# Editing a minibinder against a Vibrio ParB/Sulfiredoxin domain-containing protein

Target sequence: MEGFLKKFVEEHGVNTGFESSKLSLDDKLEKLSIDDKKKSDLQTCICKIVSFEVSDQAPIKKKIALDDLVGMNRSFAKQSPNWLDVLESTHKPNSFDNFTNLEAFIDYMDKLSTDTLPVVTEKDGKYYICGEGKHRLTIAKCIGVKTLDVLVRQTK

Starting binder sequence: GPEFRFLLRELREDPNALADIKEFAQHYLDNTEESSPEIRRSRRNMREILRILEAGSPSAREQVRALLERIVAQ

Predicted starting complex, target first:
Amino acid sequence: MEGFLKKFVEEHGVNTGFESSKLSLDDKLEKLSIDDKKKSDLQTCICKIVSFEVSDQAPIKKKIALDDLVGMNRSFAKQSPNWLDVLESTHKPNSFDNFTNLEAFIDYMDKLSTDTLPVVTEKDGKYYICGEGKHRLTIAKCIGVKTLDVLVRQTK
Amino acid sequence: GPEFRFLLRELREDPNALADIKEFAQHYLDNTEESSPEIRRSRRNMREILRILEAGSPSAREQVRALLERIVAQ
């Protein structure tokens, strides 16, 4: 990092509400029960990095197919990442304790209010991570969740 | 919390702050959980900052400044 985050941490220390996982990618894969075959499949699955302008219109709650979640409408450090690269970049320690299997993930997501749902941008029938929800969407995709309730924002 | 005072200070001191503010808000949301009412409120404020910046309006700087000033005044 990263400009202001680095400057903020240097000025205020690490006890300001930011948390980070010290888990390696292999540790994350083990906690999520992702075997070598699934790992290999995810390595070939590209996460497209895009920069679409997003409408000011209110987001719409929608159940989407995660096969249609194809990328991110936000910056990412690595050029041309796959979904394992995105998983490796997730830093919230509690996410991996809550999402050890599909049942645990569903229980967690069922407790969320609408305003805390993951957010995606839609373009041409495909969806891109936008704003909040990177960790939940990435984990859901990696563990094989088929559909998920999200907030959809339109492009301009 | 100290995050919004920091962002307001940086916005006032750096004419090119908006890209860094957007990145900060994204990282804040990526790295916090709604574990308390205070953090929940802060996350709502960060989501609003992101919404303004994602829209890309020519008035984004003024909108973010006004929002940060309201947040800090509370």

Every structure and binding outcome here was predicted, and nothing was measured.

## Variant 1: Phe6Tyr, Asp30Lys, Asn31His

In the starting binder, Phe6 in helix 1 lay against target Phe4, Lys7 and Phe8. In helix 2, Asp30 formed a salt bridge with target Arg74, while Asn31 touched target Phe18 and made a backbone hydrogen bond to Glu19. The variant was predicted to bind far worse and could not be placed reliably. A lysine facing Arg74 would plausibly be repelled, though the edits were not separated.

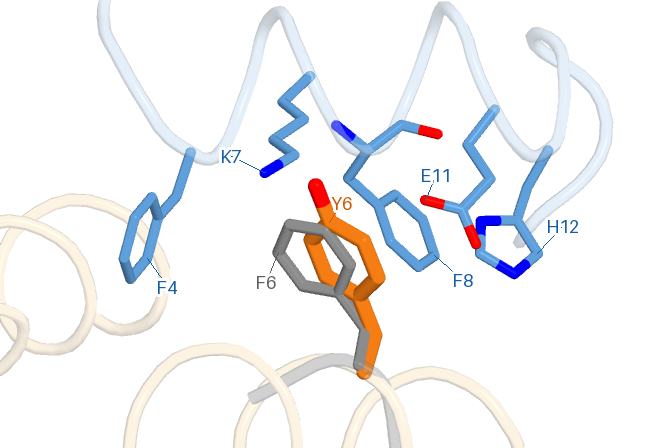
Phe6Tyr overlaid on the earlier pose near target Phe4, Lys7 and Phe8, with the old side chain gray, the new one orange and target residues blue. Only one of the repeated predictions is pictured each time, with dashes for its possible hydrogen bonds; the description keeps to bonds found in a majority of the models.

## Variant 2: Arg43His

Binder Arg43, in helix 3, paired with target Glu132 but also sat near the target's positive Lys92 and Arg136. Histidine came out behind in the prediction, with no dependable pose. Shorter and mostly neutral, it probably gave up a salt bridge worth more than any relief from repulsion.

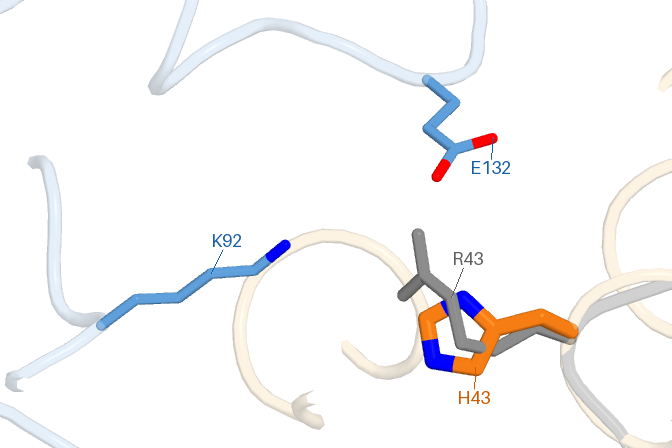
Arg43His overlaid on the earlier pose beside target Lys92 and Glu132.

## Variant 3: Phe6Leu, Tyr28Ile, Asp30His

Binder Phe6 touched target Phe4, Lys7 and Phe8, Tyr28 in helix 2 rested on target Phe18, and Asp30 paired with target Arg74. Replacing all three brought a large predicted loss. The binding position became uncertain, and the loss of either aromatic ring or of the acid could have contributed.

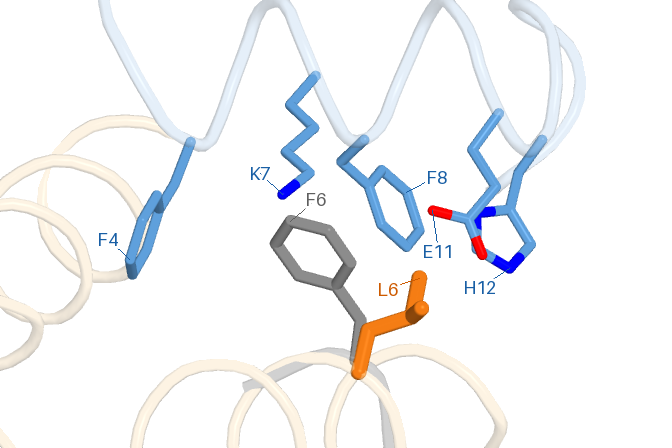
Phe6Leu overlaid on the earlier pose among target Phe4, Lys7 and Phe8.

## Variant 4: Asp30Pro, Glu33His

These edits replaced the binder's partner for target Arg74 and loop residue Glu33, which touched target Asn94. The variant scored far below the start, which remained the working design. No trustworthy pose emerged. Proline removes the charge and tends to disrupt helices, making it the likelier culprit.

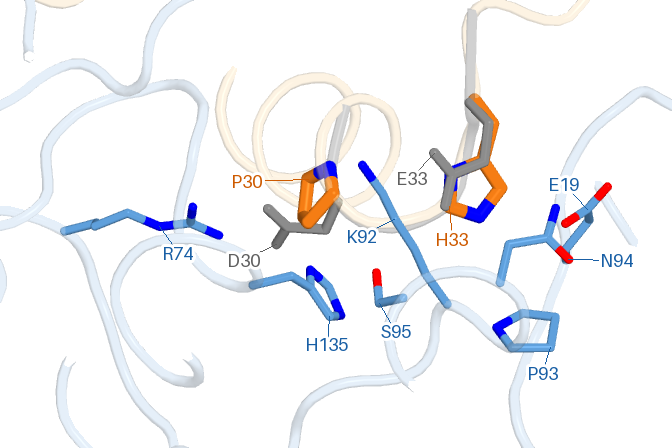
Asp30Pro and Glu33His overlaid on the earlier pose near target Arg74, Lys92 and Asn94.

## Variant 5: Gln26Glu

Binder Gln26, in helix 2, lay against target Arg74. Glutamate was predicted to bind better and entered the working design. It kept that contact and added a hydrogen bond to target Ser75, although binder Leu29 and Glu54 lost hydrogen bonds to target Lys92 and Gly131, respectively. A negative charge beside arginine, with little change in shape, probably explained the gain.

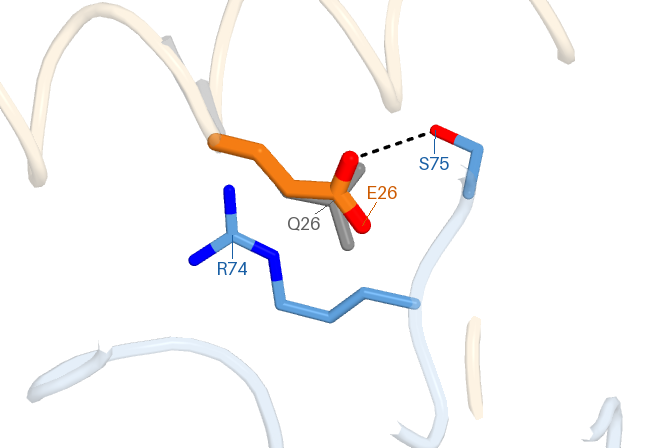
Gln26Glu with target Arg74 and Ser75.

## Variant 6: Ala17Ser

Binder Ala17, in helix 2, touched target Phe4. Serine scored about level with the working design and was not kept. It touched the same ring, and its hydroxyl apparently added nothing useful.

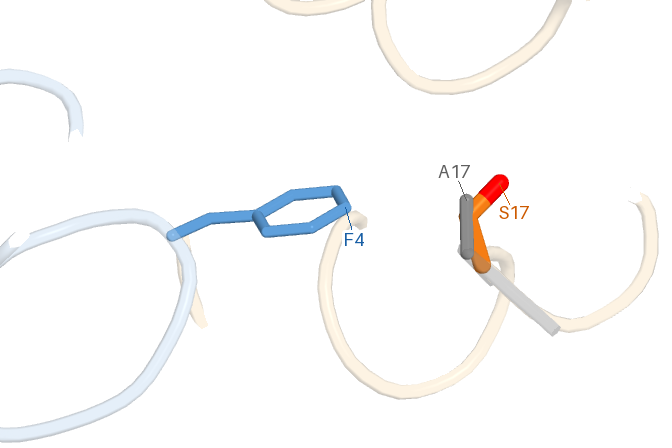
Ala17Ser beside target Phe4.

## Variant 7: Asn31Tyr, Glu33Asp, Glu54Gln

In the working design, Asn31 only grazed the target around Phe18 and His91, and Glu33 rested on target Lys92. Glu54, in helix 3, had packing and a backbone hydrogen bond with target Val54, plus a salt bridge to target Arg153. The combination came out ahead in the prediction, and all three edits were carried forward.

Tyr31 settled against target Phe18, Glu19 and His91, while Asp33 scarcely reached Lys92. Gln54 kept the Val54 contacts and hydrogen-bonded to Arg153, and binder Asp30 lost a backbone hydrogen bond to target His135. The tyrosine ring may have filled a loosely packed spot, but its contribution was not isolated.

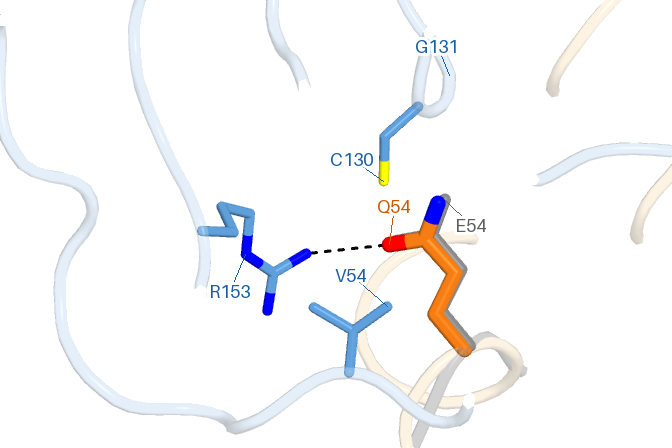
Glu54Gln with target Val54, Cys130, Gly131 and Arg153.

## Variant 8: Glu26Asp, Leu50Ile

Binder Glu26 touched target Arg74, and Leu50 in helix 3 covered target Gly131. The pair was computed to be unfavorable. Both contacts persisted, and binder Asp30 gained a salt bridge to target Lys134, but Gln54 lost its hydrogen bond to target Arg153. The shorter acid or the differently branched isoleucine may have shifted the fit.

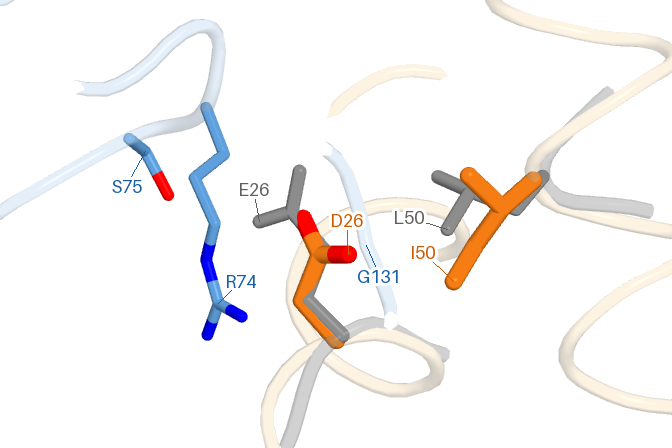
Glu26Asp and Leu50Ile with target Arg74, Ser75 and Gly131.

## Variant 9: Ala17Thr, Ile21Leu

Ala17 and Ile21, a turn apart on binder helix 2, both met target Phe4. The prediction hardly moved, so the working design stood. Both replacements still touched the ring, suggesting that this patch tolerated modest changes of shape.

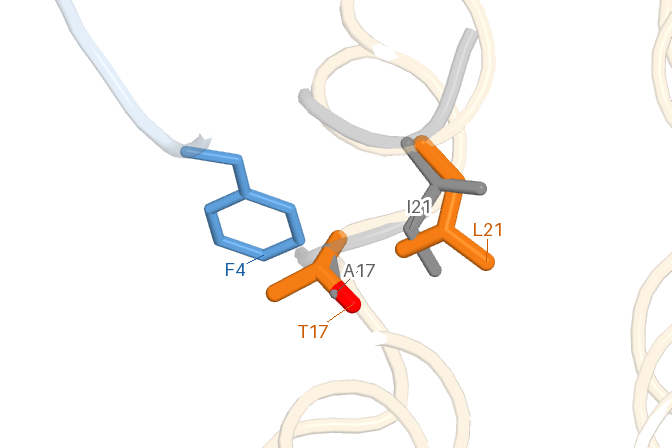
Ala17Thr and Ile21Leu around target Phe4.

## Variant 10: Pro2Ala, Glu3Pro, Tyr31Asp

At the start of binder helix 1, Pro2 touched target Phe8 and His12, and Glu3 touched Phe8. Tyr31 lay against target Phe18, Glu19 and His91. The variant was computed to be roughly neutral and was set aside.

Ala2 and Pro3 both met Phe8, Asp31 touched target Gly17 and Phe18, and binder Glu23 gained a hydrogen bond to target Ser75. Tyrosine thus seemed dispensable at position 31, unless the other changes masked its loss.

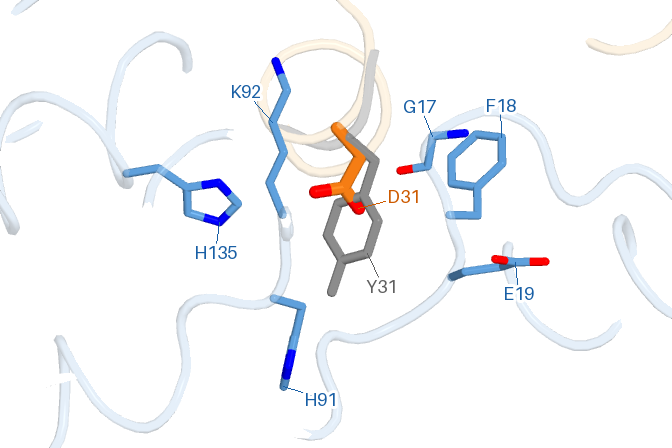
Tyr31Asp with target Gly17, Phe18, Glu19 and His91.

## Variant 11: Glu3Ile, Phe6Tyr

Binder Glu3 touched target Phe8, while Phe6 sat among target Phe4, Lys7, Phe8 and Glu11. This variant scored below the working design. Ile3 still met Phe8, but Tyr6 retained only the two phenylalanines. Binder Arg9 lost its salt bridge to Glu11, and binder Glu10 its packing against Lys7. The added hydroxyl may have displaced helix 1, though Ile3 could share responsibility.

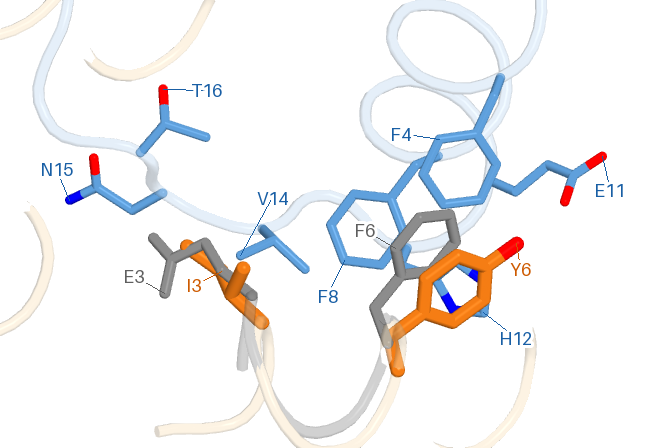
Phe6Tyr and Glu3Ile near target Phe4, Phe8, Glu11 and His12.

## Variant 12: Lys22Ile, Glu26Arg, Asp30Asn

All three residues on binder helix 2 faced target Arg74: Lys22 brushed it, Glu26 lay against it and Asp30 formed a salt bridge. The predicted loss was large, and the binder's placement was unreliable. Removing two acids and adding an arginine probably spoiled the charge match with Arg74.

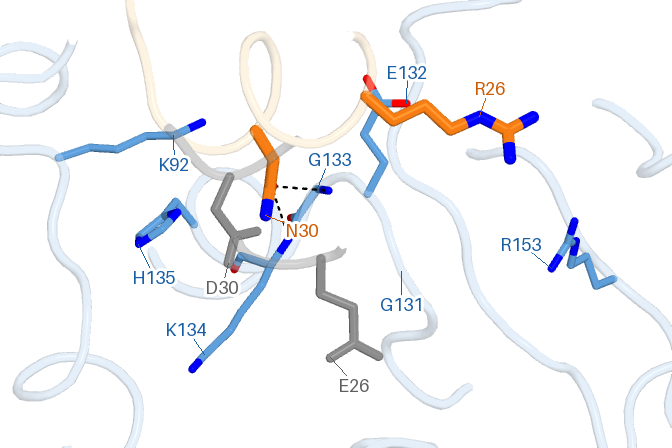
Asp30Asn and Glu26Arg with target Lys92, Glu132, Lys134 and Arg153.

## Variant 13: Asp20Glu

Binder Asp20, in helix 2, rested against target Phe4. Lengthening it left predicted binding essentially unchanged, and the edit was not adopted. Glu20 added a hydrogen bond to the Phe4 backbone, which apparently counted for little.

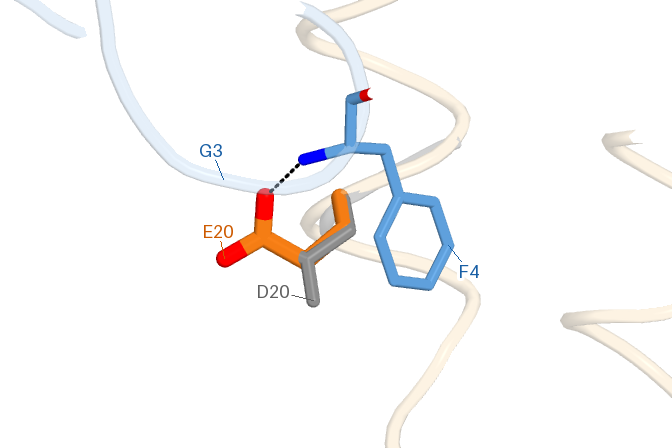
Asp20Glu beside target Gly3 and Phe4.

## Variant 14: Asp20Glu, Glu34Pro

The same edit beside target Phe4 was joined by one in the binder's loop, where Glu34 sat near the like-charged target Glu132. Together they gave a predicted gain and became part of the working design.

Glu20 again bonded to the Phe4 backbone, and Pro34 rested on target Thr116. Binder Asp30 and Arg47 gained hydrogen bonds to the backbones of target Gly133 and Asp115, respectively. Since Asp20Glu alone had been neutral, proline likely made the difference, alone or with Glu20, perhaps by removing repulsion and stiffening the loop.

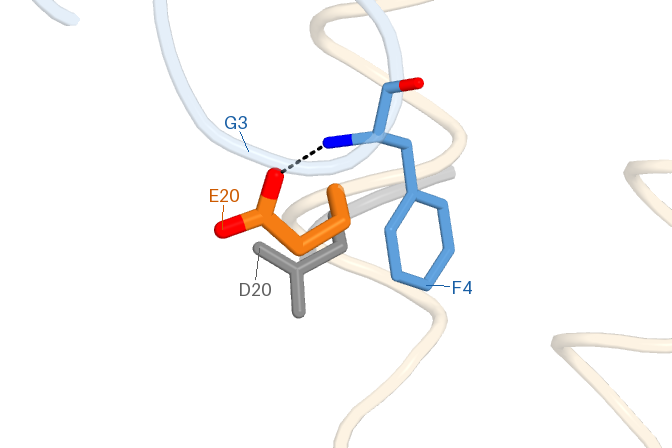
Asp20Glu with target Gly3 and Phe4.

## Variant 15: Ala17Ser

Ala17 still touched target Phe4 in the updated working design. Serine again made no appreciable difference to the prediction and was left out. It kept that contact, while the new hydrogen bonds from binder Glu20 and Asp30 disappeared, suggesting that neither was decisive.

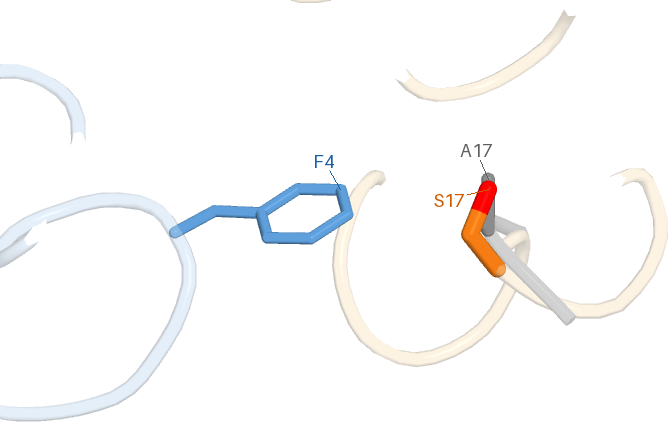
Ala17Ser next to target Phe4.

## Variant 16: Glu23Gln, Asp30Met

Binder Glu23, in helix 2, only skimmed target Ser75, whereas Asp30 paired with target Arg74 and hydrogen-bonded to the target backbone at Gly133 and Lys134. The variant came out far behind in the prediction, without a credible pose. Methionine cannot reproduce those polar interactions, which probably mattered more than the edit at position 23.

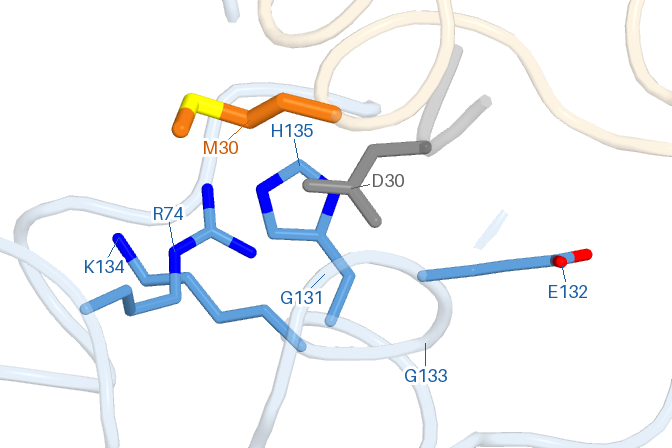
Asp30Met with target Arg74, Gly133 and Lys134.

## Variant 17: Glu26Gln

Binder Glu26 by now formed a salt bridge with target Arg74 as well as lying against it. With glutamine restored, the design was predicted to bind worse. Gln26 kept the packing but lost the bridge, and binder Asp33 lost its own bridge to target Lys92. This mirrored variant 5 and supported a role for the negative charge.

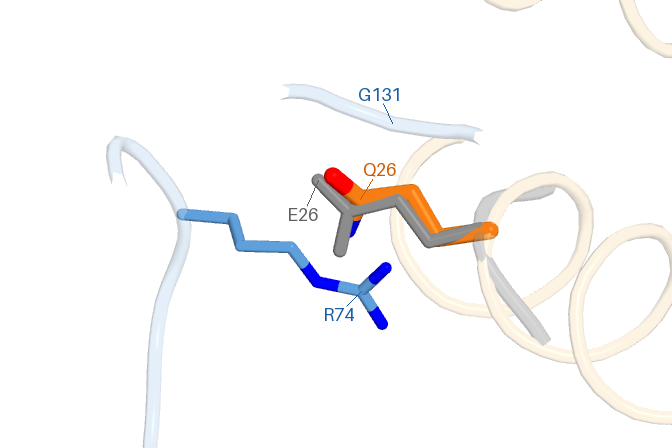
Glu26Gln with target Arg74 and Gly131.

## Variant 18: Glu3Ala, Glu26Asp, Leu50Met

Binder Glu3 touched target Phe8, Glu26 paired with target Arg74, and Leu50 covered target Gly131. The set scored below the working design.

Ala3 still met Phe8, and Asp26 kept the salt bridge while adding hydrogen bonds to target Ser75. Met50, however, found no stable contact, binder Pro2 left target Phe8 and His12, and binder Phe24 left target Phe18. Lost packing may have outweighed the added polar contacts.

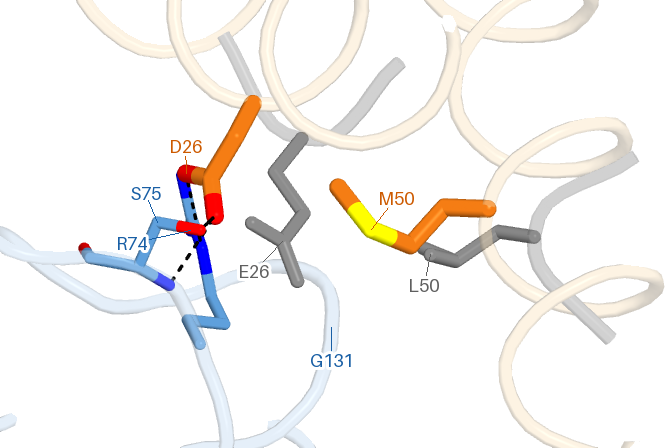
Glu26Asp and Leu50Met with target Arg74, Ser75 and Gly131.

## The resulting design

Variant 14 was the best overall and was predicted to bind far better than the start, with a confidently modelled interface. It carried Asp20Glu, Gln26Glu, Asn31Tyr, Glu33Asp, Glu34Pro and Glu54Gln.

Final sequence: GPEFRFLLRELREDPNALAEIKEFAEHYLDYTDPSSPEIRRSRRNMREILRILQAGSPSAREQVRALLERIVAQ

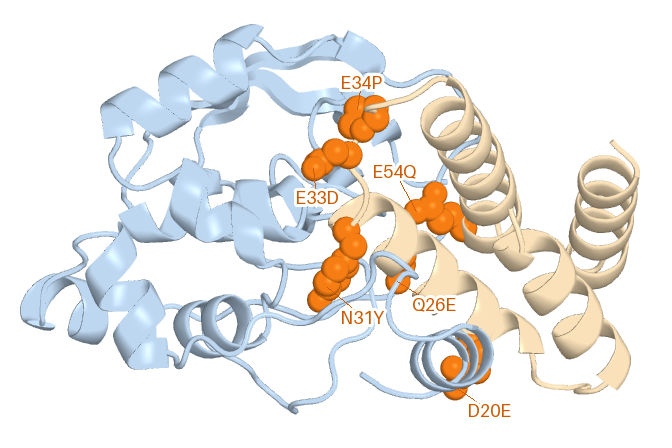
The whole final complex, with the target pale blue, the binder pale orange and side chains that differ from the start as orange spheres.

## What this target wants from a binder

The predictions favored acids facing target Arg74. Glutamate at binder position 26 had the cleanest support, from single edits in both directions. Every variant that replaced Asp30 suffered a large predicted loss, although each carried other edits too. Near target Glu132, the predictions favored arginine over histidine at binder position 43 and, apparently, proline over an acid at 34. Binder Arg47 also paired with Glu132 but was never edited.

Nonpolar packing carried much of the remaining modelled interface. Binder Phe6, Ile21, Phe24 and Tyr28 covered the target patch formed by Phe4, Leu5, Phe8 and Phe18, while Leu50 covered target Gly131. Tyr31, Asp33 and Gln54 were favored as a group, and binder positions 17, 20 and 21 tolerated conservative changes.

The predictions argued chiefly against removing the charges at binder positions 26, 30 and 43. Replacing Phe6 or Leu50, or shortening Glu26, was also disfavored, though only tested in combinations. An extra hydrogen bond or salt bridge was not by itself a reliable sign of better predicted binding.